Interviewer: The target is a putative peptidase from an unclassified Caudoviricetes virus: MIPVVGPVVQNPSIRHPAVDIACIPGSEVRAMANGHGTFHWDHDMGWVFTQGNISISHLDHKGVDRFYTVGEVISACGSTGRLSAGPHVHIEGPPEVLSRF

The starting binder is a nanobody, numbered sequentially along its chain: QVQLQESGGGLVQAGGSLRLSCAASGTDFRRNIFGWYRQAPGKEREFVAAIDSNGRTGYADSVKGRFTISRDNAKNTVYLQMNSLKPEDTAVYYCAVVDYSGGRGYYDVYWGQGTQVTVSS

Computed backbone of the complex, before any changes:
Amino acid sequence: MIPVVGPVVQNPSIRHPAVDIACIPGSEVRAMANGHGTFHWDHDMGWVFTQGNISISHLDHKGVDRFYTVGEVISACGSTGRLSAGPHVHIEGPPEVLSRF
Amino acid sequence: QVQLQESGGGLVQAGGSLRLSCAASGTDFRRNIFGWYRQAPGKEREFVAAIDSNGRTGYADSVKGRFTISRDNAKNTVYLQMNSLKPEDTAVYYCAVVDYSGGRGYYDVYWGQGTQVTVSS
Repeated sequence: MIPVVGPVVQNPSIRHPAVDIACIPGSEVRAMANGHGTFHWDHDMGWVFTQGNISISHLDHKGVDRFYTVGEVISACGSTGRLSAGPHVHIEGPPEVLSRF
Repeated sequence: QVQLQESGGGLVQAGGSLRLSCAASGTDFRRNIFGWYRQAPGKEREFVAAIDSNGRTGYADSVKGRFTISRDNAKNTVYLQMNSLKPEDTAVYYCAVVDYSGGRGYYDVYWGQGTQVTVSS
């Protein structure tokens, strides 16, 4: 499940163990798995959604902490947090999740 | 340097259709994402639809099945076909582009001036 419309602009590496996807501000970001999801604010990463071992960062706003099914809207494309220089999401997770891109 | 010009807005009866266009210049069509937004009076601007350089699309739930975004890369133009229009679709519609041709970590966002869509009941 691809969580947001946009291209991968950075692939996983030793210095970046994540996938970055450029996106249109405010476009919907969707859950990649079934499970309980929570949001927290991080100074560097902005609004972060966590679901098991998957995280999606730089979100536009805090969503609701609850159970999500794959494809449900969790939040929107943003640029929150000190480390974001423009609209994108930063996705961390296990190799089987990151290989889907 | 990036310029966006919307057109195609107007007055239409409920149930009718309109097609919006947004001509872009100064952006690399292979490394951009187009979006449509709308802003009704007294409300915040909201996302409507997006299309990336590979033709992948996404829509707000409120417009799915009624609106279609498309792009013509040769003309660097994005379109929004709006069908089955409702009075609640009344808004100023804005085109936007995210240009990521500037390299890693650089995502420039540009906005058009907007075009008014009014749907009468």

Where do they meet?

Designer: Mostly on target loops. The target's Ile24 lies against binder residues Ile33 in CDR1, Ala50 in CDR2, Val98 in CDR3, and Tyr37 and Phe47 in the framework. CDR2 also meets the target's Gly6, while CDR3 covers its Val9 and Pro87. These structures and outcomes are computed rather than measured, and may be mistaken.

Interviewer: Take Tyr100→Ala with Tyr107→Phe. In CDR3, Tyr100 touches target Pro7 and Val9, and Tyr107 touches target Val9, Ala22 and Gly86 through His88. Is this variant a poorer binder than the parent sequence?

Designer: No, it is predicted to be equivalent, so the parent stays. Phe107 keeps the same neighbours, suggesting that the hydroxyl is dispensable, while Ala100 only grazes target Val9 and Ala22.

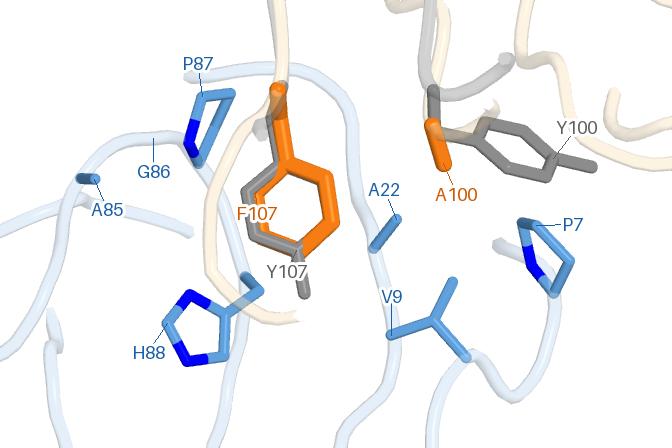
Tyr100→Ala and Tyr107→Phe near target Pro7, Val9 and Pro87, with old side chains gray, new ones orange and target residues blue. Dashes in these pictures mark polar contacts in a single prediction; only those that persist from model to model count as bonds in the text.

Interviewer: The binder's Ala50 rests against target Ile24. Is Ala50→Tyr worth making?

Designer: Probably not; predicted binding falls sharply, and no reliable bound arrangement emerges. A space that suits a methyl group likely cannot hold an aromatic ring.

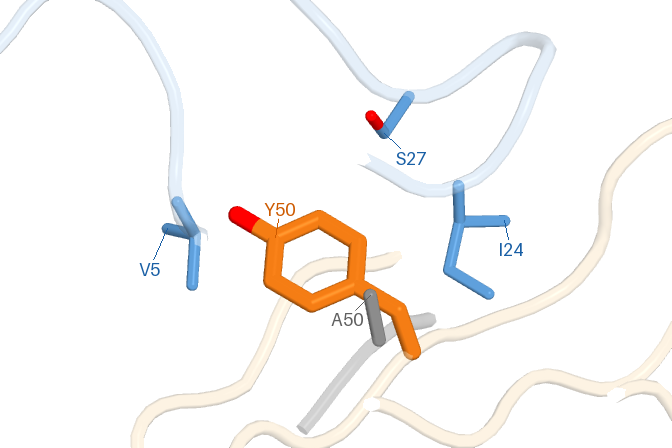
Ala50→Tyr beside target Val5, Ile24 and Ser27.

Interviewer: Gly58 in CDR2 grazes target Val5, and the binder's Tyr107 covers target Val9 and Pro87. Does Gly58→Phe with Tyr107→Asp strengthen or weaken binding?

Designer: It is predicted to weaken it greatly, leaving the binder's placement uncertain. Aspartate would put a charge on a largely nonpolar patch, and phenylalanine may crowd position 58. Either could be responsible.

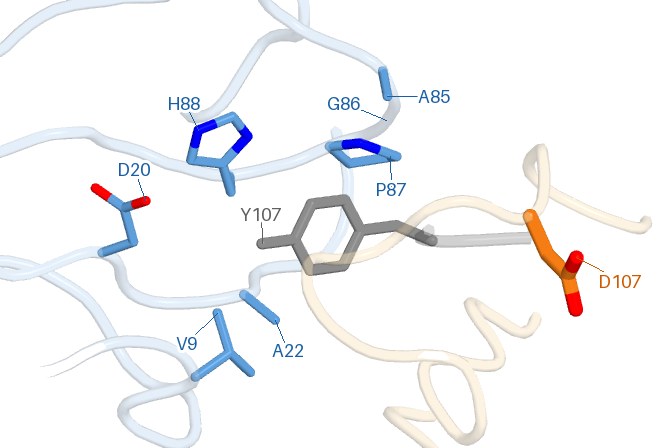
Tyr107→Asp near target Val9, Asp20, Pro87 and His88.

Interviewer: The binder's Asp52 touches target Gly6, and its Arg104 touches target Gln10. Is Asp52→Tyr with Arg104→Asn neutral for binding?

Designer: No, it is predicted to be very detrimental, with no dependable complex to inspect. Tyrosine may be too bulky against the target backbone, although shortening residue 104 and removing its charge could also matter.

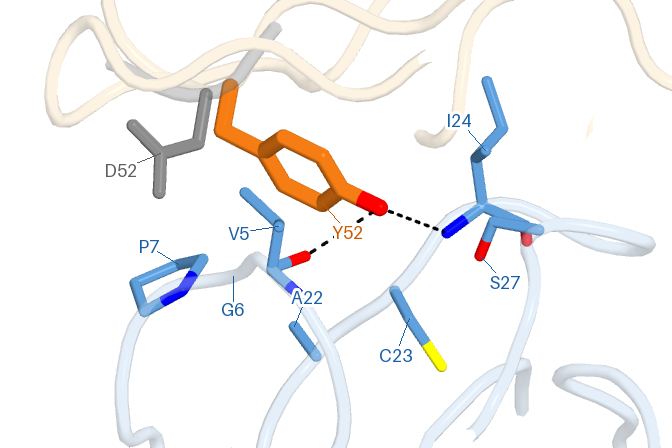
Asp52→Tyr near target Val5, Gly6 and Pro7.

Interviewer: In CDR1, Ile33 contacts target Pro7 and Ala22 through Ile24, while Gly35 just reaches Ile24. Does Ile33→Val with Gly35→Lys make a poorer binder?

Designer: Yes, a far poorer one in the prediction, without a clear docking position. Valine only trims a methyl group, so I suspect the long, charged lysine beside target Ile24, but the pair does not separate them.

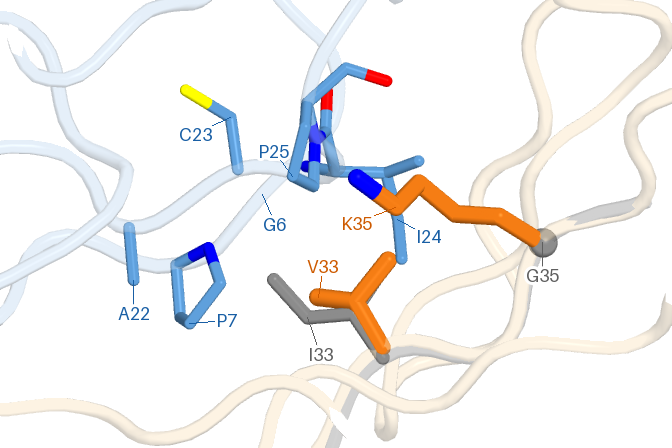
Ile33→Val and Gly35→Lys, overlaid on the parent's pose, near target Pro7 and Ile24.

Interviewer: Ser53 in CDR2 has no steady contact, and Val109 in CDR3 touches target Pro25 and Pro87. Is Ser53→Pro with Val109→Leu worthwhile?

Designer: Probably, yes. A gain in binding is predicted, and this becomes the parent sequence. Pro53 meets target Pro7, while Leu109 keeps only Pro25. The binder's Asp52 gains a hydrogen bond to the target's Gly6 backbone, and its Lys64 forms a salt bridge with target Glu28, though its Asp61 loses links to Glu28 and Arg30. Proline may add nonpolar contact and steady CDR2, but neither mutation is isolated.

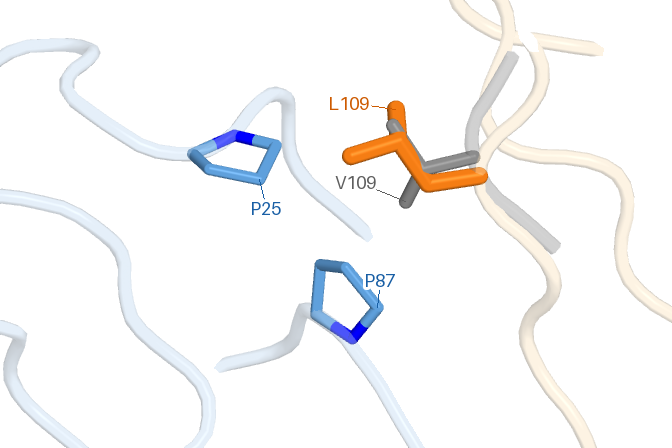
Val109→Leu beside target Pro25 and Pro87.

Interviewer: In this parent, Arg56 lies against target Ile2 and Val5 and hydrogen-bonds to the Val4 backbone. Leu109 touches target Pro25. Which way does Arg56→His with Leu109→Ile move binding?

Designer: It is predicted to weaken it. Ile109 retains Pro25, but His56 only brushes Ile2 and Val5 and loses the hydrogen bond. Histidine probably lacks the reach of arginine.

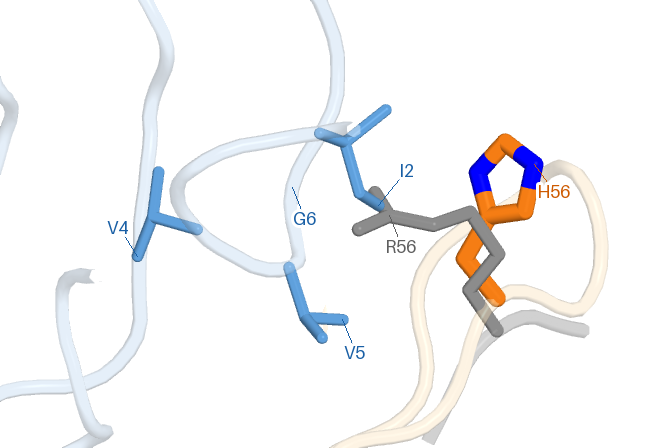
Arg56→His near target Ile2, Val4 and Val5.

Interviewer: The binder's Ile33 now touches target Val5, Pro7, Cys23 and Ile24, and its Gly105 grazes target Ala85. Is Ile33→Leu with Gly105→Ile a neutral change?

Designer: No, it is computed to be detrimental. Leu33 trades target Val5 for Gly6, and Ile105 scarcely reaches target Gln10. The binder's Tyr107 loses contact with target Ala22 and a backbone hydrogen bond to Ala85, so replacing the flexible glycine may reshape CDR3.

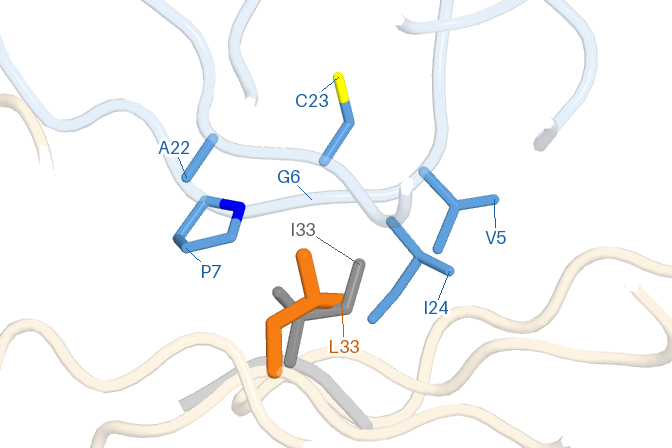
Ile33→Leu near target Val5, Gly6, Pro7 and Ile24.

Interviewer: Starting from those same Ile33 contacts, is the Ile33→Pro variant a poorer binder?

Designer: No, an equivalent one by prediction, and the parent stays. Pro33 keeps only target Pro7, which the binder's Tyr100 stops touching. The contacts do not explain why these losses cost so little.

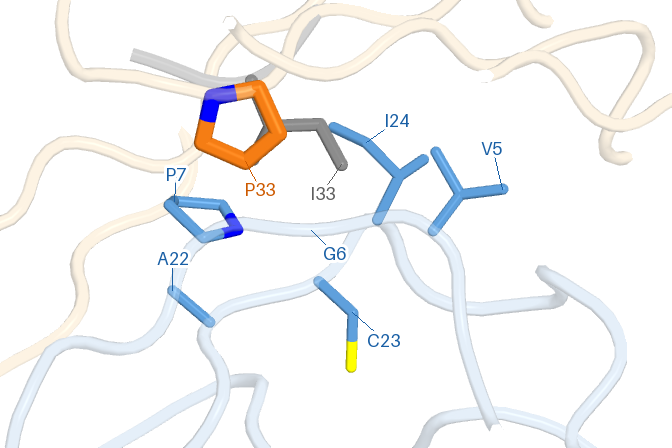
Ile33→Pro near target Pro7, Cys23 and Ile24.

Interviewer: The binder's Pro53 rests on target Pro7, and its Tyr106 skims target Ala85. Is Pro53→Ile with Tyr106→Ile worth it?

Designer: Probably not; binding is predicted to fall. Neither isoleucine holds a steady contact, and the binder's Tyr107 loses its backbone hydrogen bond to Ala85. The cost could arise in either loop.

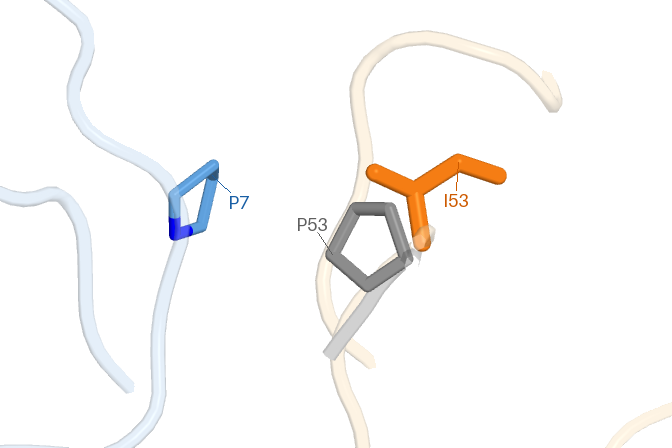
Pro53→Ile beside target Pro7.

Interviewer: The binder's Gly35 and Ala50 both border target Ile24, the glycine only lightly. Would Gly35→Val with Ala50→Gln strengthen or weaken binding?

Designer: Predicted binding is much weaker, and the complex has no trustworthy arrangement. Both mutations add bulk, probably taking space that Ile24 needs.

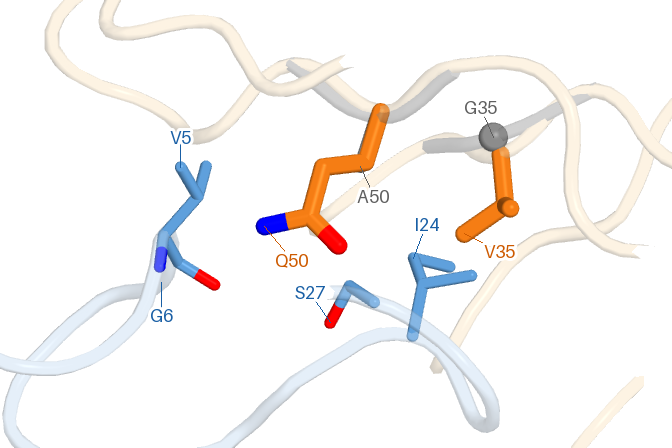
Gly35→Val and Ala50→Gln, overlaid on the parent's pose, near target Val5, Ile24 and Ser27.

Interviewer: The binder's Tyr100 contacts target Pro7 and Val9. Is Tyr100→Ile neutral on its own?

Designer: No, it is predicted to be beneficial, and it joins the parent sequence. Ile100 keeps Val9 and the binder's Arg104 gains target Gln10, although its Tyr107 loses the Ala22 contact and Ala85 hydrogen bond. A compact nonpolar side chain may let CDR3 settle better. Losing that hydrogen bond is therefore unlikely to explain the earlier setbacks by itself.

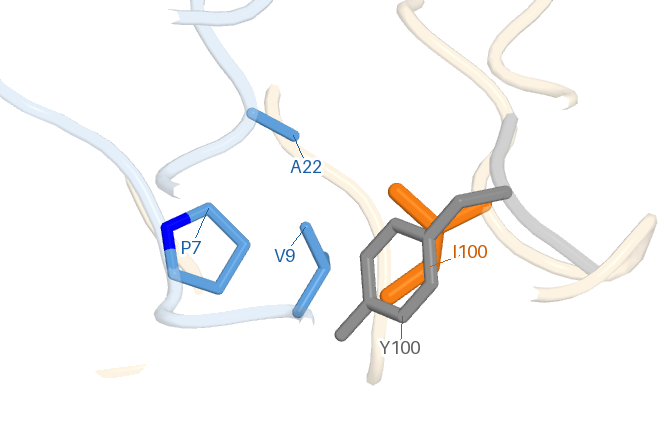
Tyr100→Ile near target Pro7, Val9 and Ala22.

Interviewer: The binder's Ile33 still touches target Val5, Pro7, Cys23 and Ile24, and its Gly58 grazes Val5. Does Ile33→Pro with Gly58→Ser give a poorer binder?

Designer: No, it is predicted to be a better one, and both mutations carry forward. Pro33 keeps only Pro7, while Ser58 meets target Val5 and Ser27 and hydrogen-bonds to the Glu28 backbone. The small polar serine is the likelier contributor, since Ile33→Pro alone looks neutral, though in a parent that has Tyr100.

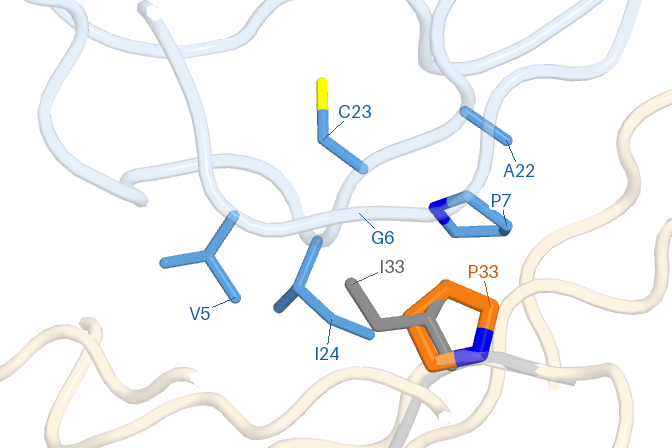
Ile33→Pro near target Val5, Pro7 and Ile24.

Interviewer: The binder's Gly35 makes only glancing contact with target Ile24. Is Gly35→Arg worth making?

Designer: Probably not; predicted binding drops steeply, with no credible docking. This mutation isolates position 35. Together with the lysine and valine variants, it suggests there is little room for a side chain there.

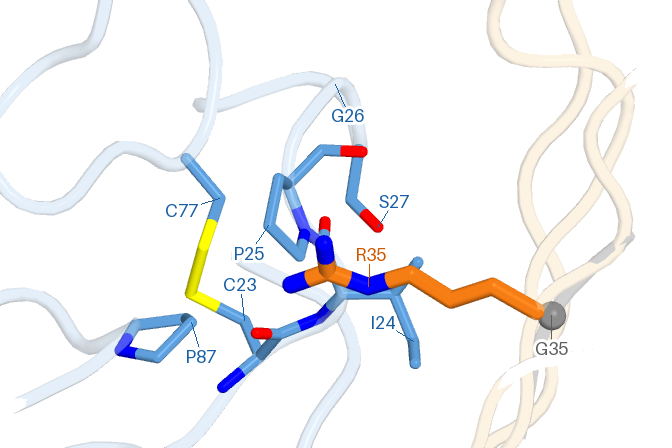
Gly35→Arg, overlaid on the parent's pose, near target Cys23, Ile24 and Pro25.

Interviewer: In CDR1, Pro33 touches target Pro7, and Phe34 brushes target Ile24. Does Pro33→Trp with Phe34→Leu strengthen or weaken binding?

Designer: It is predicted to weaken it severely, and the new contacts cannot be assigned. Tryptophan may be too large here, or replacing Phe34 may disturb the support beneath CDR1.

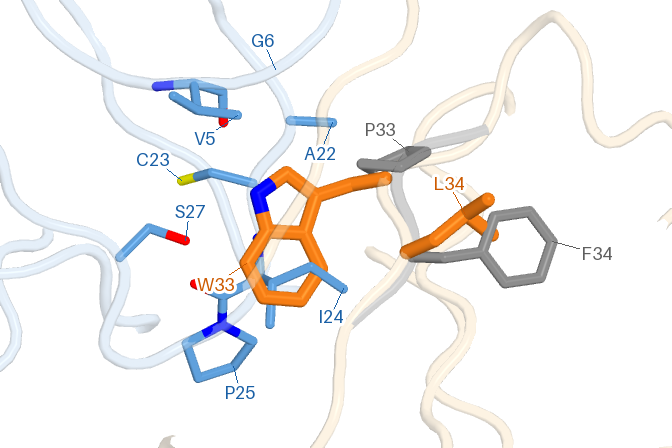
Pro33→Trp and Phe34→Leu, overlaid on the parent's pose, near target Gly6, Cys23 and Ile24.

Interviewer: The binder's Pro53 touches target Pro7, and its Ile100 touches target Val9. Is Pro53→Thr with Ile100→Tyr neutral?

Designer: Yes, neutral in the prediction, so the parent stays. Thr53 has no steady contact, but Tyr100 reaches target Pro7, Val9 and Ala22, and the binder's Ser58 gains a hydrogen bond to target Glu28. Gains may offset losses, and the advantage of Ile100 may depend on the surrounding sequence.

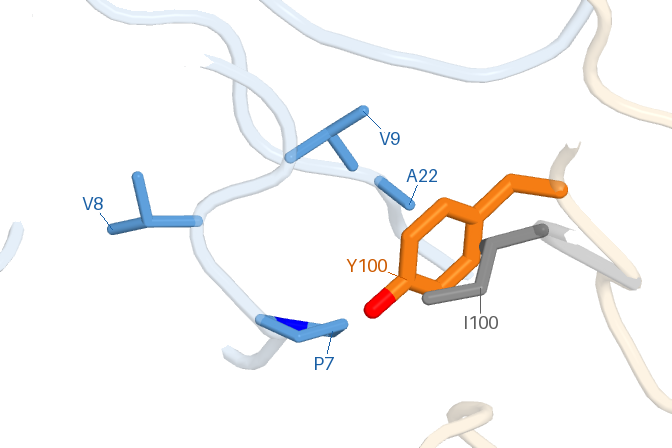
Ile100→Tyr near target Pro7, Val9 and Ala22.

Interviewer: Which design comes out best overall?

Designer: The one carrying Ile33→Pro, Ser53→Pro, Gly58→Ser, Tyr100→Ile and Val109→Leu. It is predicted to bind far better than the start, with a confidently modelled interface: QVQLQESGGGLVQAGGSLRLSCAASGTDFRRNPFGWYRQAPGKEREFVAAIDPNGRTSYADSVKGRFTISRDNAKNTVYLQMNSLKPEDTAVYYCAVVDISGGRGYYDLYWGQGTQVTVSS

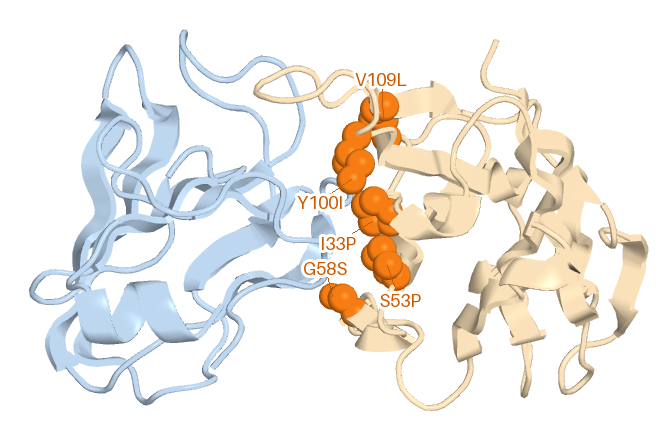
The final complex, with the target pale blue, the binder pale orange and side chains that differ from the start as orange spheres.

Interviewer: What does this target want from a binder?

Designer: The predictions favor a nonpolar cradle for target Ile24, with the binder's Gly35 and Ala50 kept small. Its Tyr37, Phe47 and Val98 complete that cradle, though no variant tests them, and Leu109 covers the neighbouring target Pro25.

Along target Val5 through Pro7, they favor Asp52 and a long Arg56 in the binder for backbone hydrogen bonds. Prolines at 33 and 53 fit against Pro7, though neither seems indispensable, and a small hydrogen-bonding serine suits position 58. Near target Val9, they favor a ring at binder position 107 and a nonpolar side chain at 100, with isoleucine preferred in at least one setting.

Above all, the predictions argue against bulk at 35 and 50. Large rings at 33, 52 and 58, histidine at 56 and a negative charge at 107 also look unfavorable, although that evidence comes only from paired mutations.